Nanobody variants against pyridoxamine 5'-phosphate oxidase

A lone tryptophan, sitting on a loop just past the end of a strand, is the most distinctive residue of this site on pyridoxamine 5'-phosphate oxidase from Actinomycetes. The site also takes in helices bearing aromatic and basic side chains, and loops of mixed polarity. The binder is a nanobody, and both chains are numbered sequentially as shown, with no antibody numbering scheme. All structures and binding effects described here are computed predictions, not laboratory measurements.

Target sequence: MALSVAEREQFLAEPHIGALSVTERPDRAPLTVPLWYQYTPGGELWVRTAPGSRKMKAIDAAGRFGLLAQRATPTVRYVSVEGPVTRTEPDTPERAREMAARYLPEEKVDGYLEFERTQMAEHIVVFLRPEHWLSLDMGTV

Starting nanobody: QLQLVESGGGLVQAGGSMRLSCAASRNSFFSYVGWHRQAPGKQRELVAKIEDDTISYADSVKGRFTISRDNTKNTVYLQMNSLKVEDTAVYYCAAFAYDLYSFYWGQGTQVTVSS

Co-folded model of the target and the binder:
Amino acid sequence: MALSVAEREQFLAEPHIGALSVTERPDRAPLTVPLWYQYTPGGELWVRTAPGSRKMKAIDAAGRFGLLAQRATPTVRYVSVEGPVTRTEPDTPERAREMAARYLPEEKVDGYLEFERTQMAEHIVVFLRPEHWLSLDMGTV
Amino acid sequence: QLQLVESGGGLVQAGGSMRLSCAASRNSFFSYVGWHRQAPGKQRELVAKIEDDTISYADSVKGRFTISRDNTKNTVYLQMNSLKVEDTAVYYCAAFAYDLYSFYWGQGTQVTVSS
């Protein structure tokens, strides 16, 4: 069954591994890659990514992207959103920690943030307004 | 559990070539794979990385080293050409496994470049 507004927003607020989709070329299927995302009910969805990455170049060109979150237990459920990019911002230590703490066990957060800061590309934060929703709960299979 | 195992190190003359391999013990979703090195008495430094689909290199190795991956073999390679004595170090591979919420280091492989 389709989810209520409250149910789909709450599900997206949970830390599922997201599947990002974005048109890269009009004659090809969308670029699809996994990533971490943050969402608060009623608000915008945001992701952190490197500005030179293939996904970010596609997002810049398209001006919009989609994100799918799903689970298999206790019931099979998904929520998909897509919409326009509303803004991009420089990353901050606070946003990096917020995202890592959402997905990682507490004891791994500091080690990951240090690795990210010293070894990975700098990030930007990209915001999406959820404009179109698709959701379903298929129950137990 | 995921394990990273490096191989291919050894002794090589300056100007020579060598290829390092880093094999993962299971298929995983890696958002980061990279080669780092540590010379005696120095801090570990990045040599080359693939972050998502973006490749980058330390300035000291640009044009001489090439990182690549073979997803069918769960293996990351470092091709090292025009080797210099200052490339002598223990080389470590590192990876972040997105689906396992963890990063991993290999045990390291020694590369020694003789003049």

Each mutant carries one replacement and is compared with the baseline, the best design up to that point. The first baseline is the starting nanobody, which cannot be placed on the target with confidence.

Once F29L is in the sequence, affinity is predicted to be about unchanged. In the mutant, this CDR1 leucine rests against target P34, a strand residue whose ring offers a small nonpolar surface. There is no dependable view of the original phenylalanine to compare, but the tie suggests that position 29 does not need an aromatic ring. The baseline keeps F29.

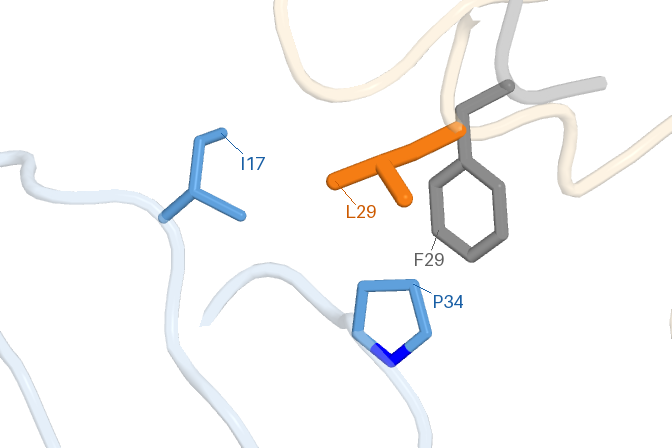
F29L beside target I17 and P34, with the old side chain in gray, the new one in orange and the target's residues in blue. Here and below, any dashes link polar atoms that lie close in one sampled model; only those that persist from model to model count as bonds in the text.

Predicted affinity for the target after Y32L is reduced. The replacement takes both an aromatic ring and a hydroxyl out of CDR1 and leaves a shorter, branched side chain. Neither design has a trustworthy placement, so contacts cannot say which loss matters. The binder retains Y32.

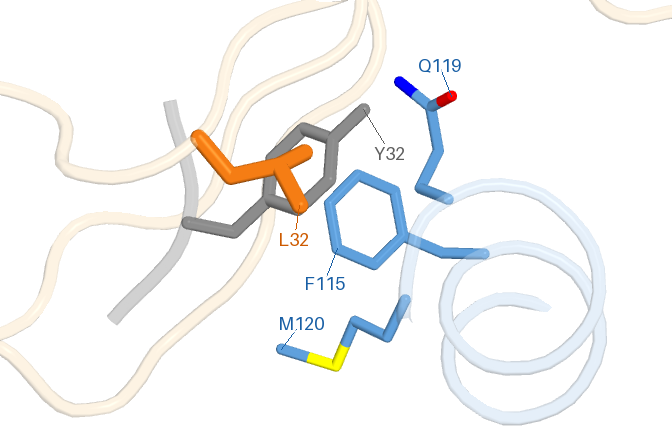
Y32L shown with target F115, Q119 and M120.

Modelled affinity after K49M stands below that of the baseline. Methionine keeps much of the length and flexibility of this CDR2 lysine but lacks its charged amino group. One inference is that the polar tip is useful, although with both poses uncertain no contact supports it here. The replacement is dropped.

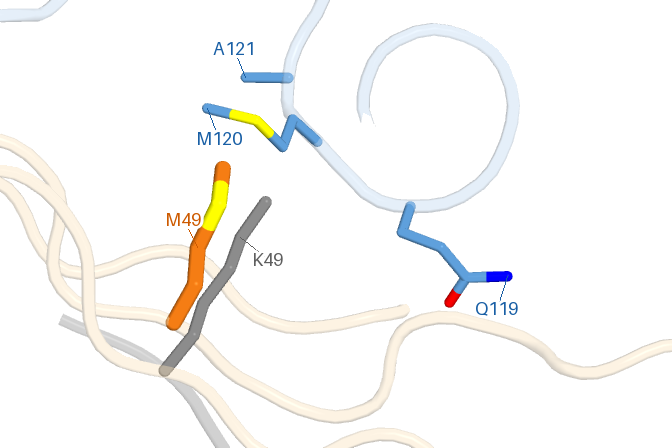
K49M shown with target Q119, M120 and A121.

Computationally, the binder carrying Y98V binds comparably to the baseline. A large aromatic residue in CDR3 becomes a small, beta-branched one at no evident cost, which hints that the tyrosine ring and hydroxyl contribute little. The mutant still has no settled position on the target, and the baseline stays as it is.

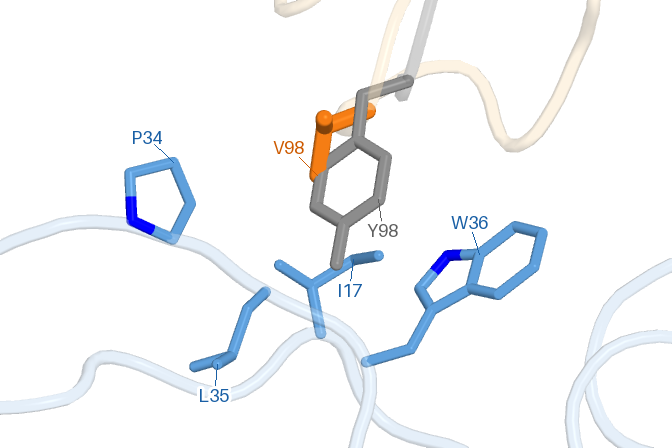
Y98V shown with target I17, P34, L35 and W36.

If the binder takes on F29R, its engagement with the target is expected to be impaired. This mutant yields no reliable contacts. Since leucine is tolerated at the same position and lies against target P34, a plausible reading is that the spot suits a nonpolar side chain and accommodates a charged, strongly hydrated one poorly. F29 remains.

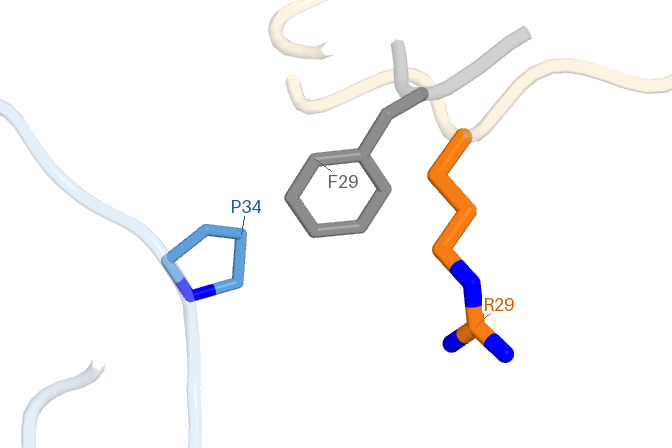
F29R shown with target P34.

With K49A in the sequence, affinity is predicted to be lower. Alanine removes most of the lysine's hydrocarbon stem along with its charge. The pose is again too uncertain to explain the result, but the outcome agrees with the methionine mutant, as both lack the amino group. The baseline is unaltered.

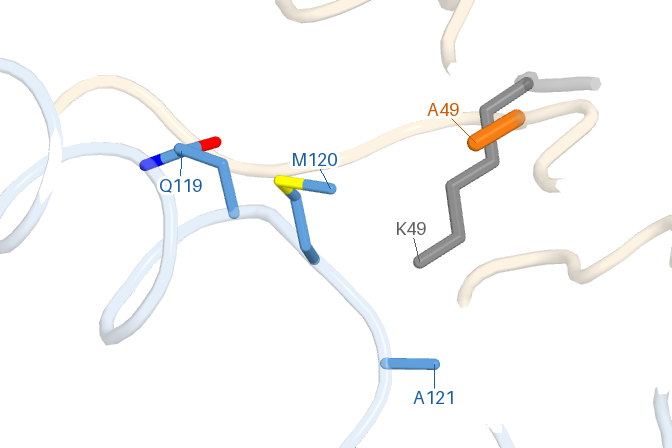
K49A shown with target Q119, M120 and A121.

Computed affinity for the target after K49T is reduced. Threonine can form hydrogen bonds, but its hydroxyl is neutral and sits close to the backbone. Taken together, the replacements at binder position 49 suggest that neither length nor polarity is enough alone, and that lysine helps by holding a charged donor at a distance. That is an inference from chemistry, since this mutant also lacks a dependable pose. K49 is kept.

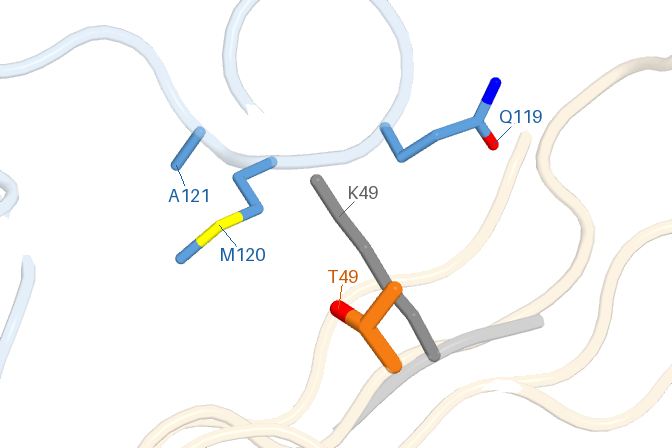
K49T shown with target Q119, M120 and A121.

Predicted affinity after Y101M stands roughly level with that of the baseline. The new CDR3 methionine lies against target I17, on a loop, and target Y103, on a helix. A flexible, nonpolar side chain is a reasonable match for that pair and may do much the same job as the tyrosine ring. With no clear advantage to the change, the binder keeps Y101.

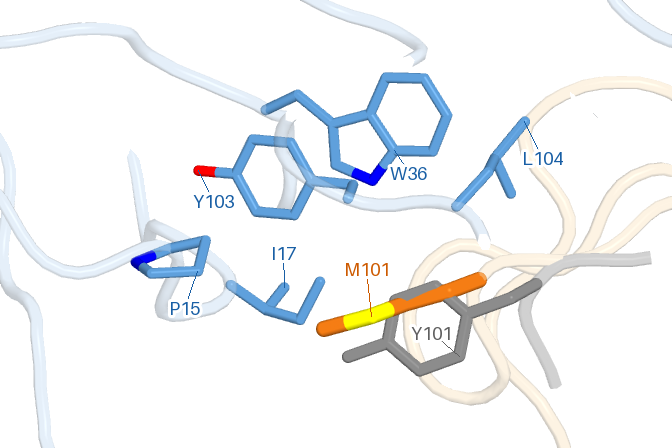
Y101M shown with target P15, I17, W36, Y103 and L104.

In the computation, the binder carrying F103L compares favorably with the baseline. The complex now has a well-defined arrangement, in which this CDR3 leucine sits against F115 on a target helix. Leucine keeps the position hydrophobic with less bulk, and it may fit beside the target's ring more easily than a rigid phenylalanine does. The old side chain's placement is unknown, so that explanation is tentative. F103L is carried forward in the new baseline.

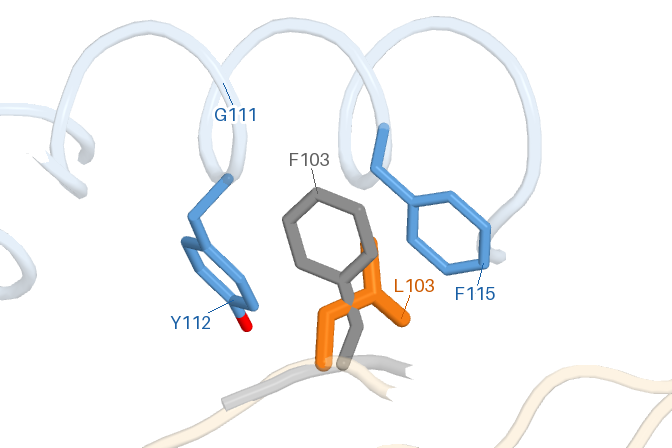
F103L shown with target G111, Y112 and F115.

If the binder takes on T54V, its engagement with the target is predicted to be greatly enhanced. The CDR2 threonine has no consistent contact with the target, whereas valine, nearly the same shape with a methyl in place of the hydroxyl, presses against the loop residue S53 of the target. Its neighbors gain as well. Binder E51 forms a hydrogen bond to target H123, and binder D53 both meets target S53 and hydrogen-bonds to the backbone of target R54. Elsewhere, binder A94 loses touch with target F115.

The size of the effect probably reflects a better seating of the CDR2 loop as a whole, beyond what one methyl group could supply directly. T54V joins F103L in the baseline.

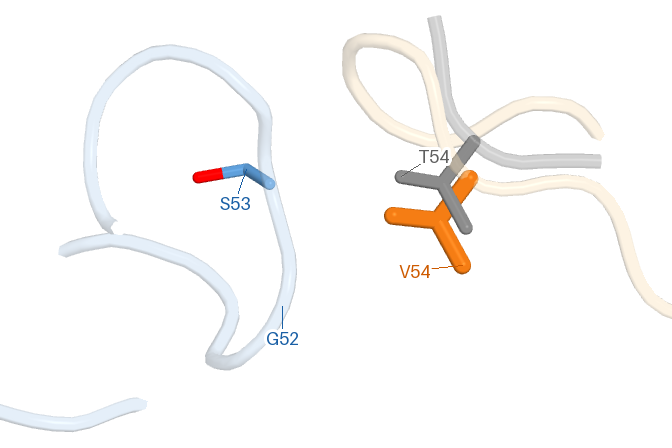
T54V shown with target G52 and S53.

Once D53S is in the sequence, affinity is expected to be lower. The binder's aspartate lies against target S53 and R54 and makes a hydrogen bond to the R54 backbone. The serine that replaces it holds no lasting contact, and the bond from binder E51 to target H123 disappears too. A carboxylate is a good acceptor for a backbone amide and suits this basic stretch of the target, while serine is probably too short and too weak a partner to hold the loop in place. D53 stays.

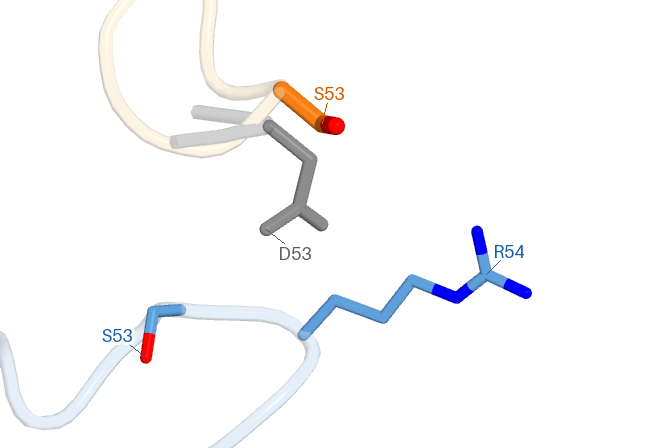
The binder's D53S replacement shown with target S53 and R54.

Modelled affinity for the target after Y98I is improved. The old and new residues both lie along target P34, L35 and W36, the site's tryptophan, and both use their backbone to hydrogen-bond to W36. The visible difference is nearby, where binder F96 gains contact with target L104. Isoleucine may cover the nonpolar strand while leaving CDR3 more room to settle. Valine, which only tied with tyrosine, may be slightly too small, though it was tested in an earlier baseline and the comparison is indirect. Y98I is carried forward with T54V and F103L.

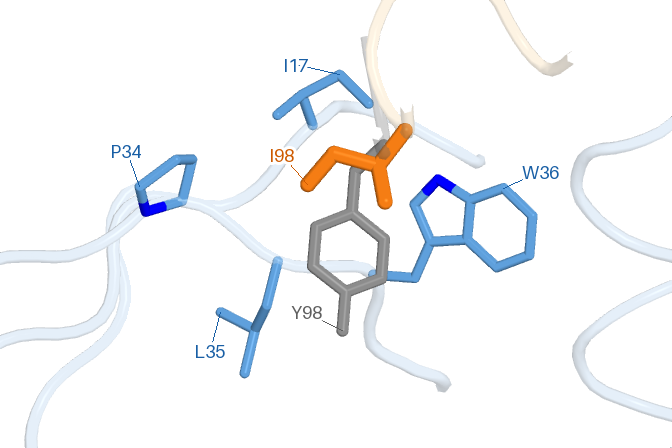
Y98I shown with target I17, P34, L35 and W36.

Computed affinity after F29Y stands about level with that of the baseline. Tyrosine leans on target P34 just as phenylalanine does, and its hydroxyl picks up no new partner. This fits the leucine and arginine results, since position 29 appears to need some hydrophobic surface without being particular about its shape. The baseline keeps F29.

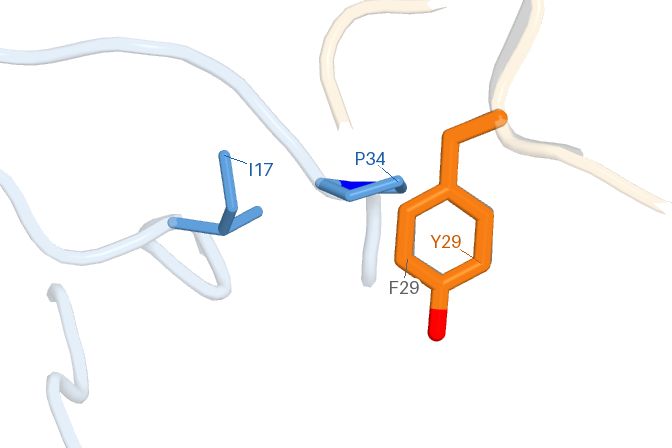
F29Y shown with target I17 and P34.

Computationally, the binder carrying E51I binds far less favorably than the baseline. The CDR2 glutamate fits against target A50 and M120 and makes hydrogen bonds to H123 and to the backbone of A121. Isoleucine touches target M120 and A121, but its side chain can form neither bond. Binder H36 also loses contact with target F115, and a new contact between binder V54 and target G52 does not compensate. The likely lesson is that this part of the target needs a polar partner, and that covering it with hydrocarbon leaves its hydrogen-bonding groups unsatisfied. E51 is retained.

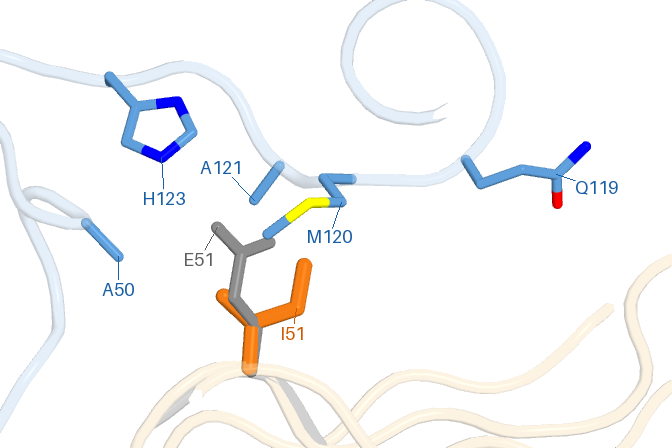
E51I shown with target A50, Q119, M120, A121 and H123.

If the binder takes on Y32W, its predicted engagement with the target is impaired. Locally the change looks productive. Tryptophan keeps the tyrosine's contacts with target F115 and M120, reaches Q119 and hydrogen-bonds to its backbone, while binder F29 gains contact with target I17. However, binder H36 parts from target F115, and binder F96 from target L104. The larger ring may win its own contacts by displacing more useful packing around it. Since leucine also fares worse here, tyrosine seems close to the size and shape that fit. Y32 stays.

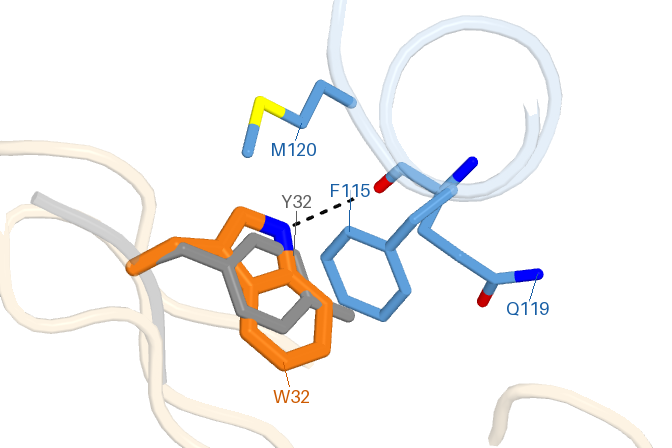
Y32W shown with target F115, Q119 and M120.

The best design of the series is T54V/Y98I/F103L. It ranks far above the starting nanobody in predicted binding, and its interface is modelled with confidence.

Final nanobody: QLQLVESGGGLVQAGGSMRLSCAASRNSFFSYVGWHRQAPGKQRELVAKIEDDVISYADSVKGRFTISRDNTKNTVYLQMNSLKVEDTAVYYCAAFAIDLYSLYWGQGTQVTVSS

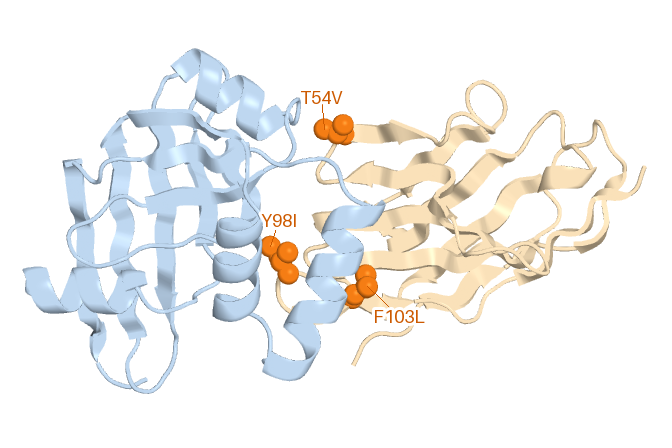
The whole final complex, with the target in pale blue, the binder in pale orange and the side chains that differ from the start as orange spheres.

The predictions favor a binder that meets this target with a largely polar CDR2 and a largely hydrophobic CDR3. In CDR2 they favor glutamate at 51, bonding to target H123 and the A121 backbone, aspartate at 53, bonding to the R54 backbone, and a small nonpolar valine at 54 against target S53. In the final model, binder K49 hydrogen-bonds to the backbone of target Q119, which may explain why every replacement tried there ranks lower. Binder D52 forms a salt bridge with target K55, although no mutant tests its value.

On the hydrophobic side, the predictions favor medium-sized aliphatic residues over the original aromatics at two positions, with isoleucine at 98 along target P34, L35 and W36, and leucine at 103 against target F115. Binder Y32 and the framework residues H36 and W105 also gather around F115. Binder F96 covers target W36, L104 and Y112, and binder S102 adds a hydrogen bond to target K108, though neither is varied here. Positions 29 and 101 look more forgiving, with phenylalanine, leucine or tyrosine serving at the former and tyrosine or methionine at the latter. The changes to avoid, as far as the predictions go, are removing the carboxylates at 51 and 53, giving up the lysine at 49, putting arginine at 29, and exchanging the tyrosine at 32 for either the smaller leucine or the bulkier tryptophan.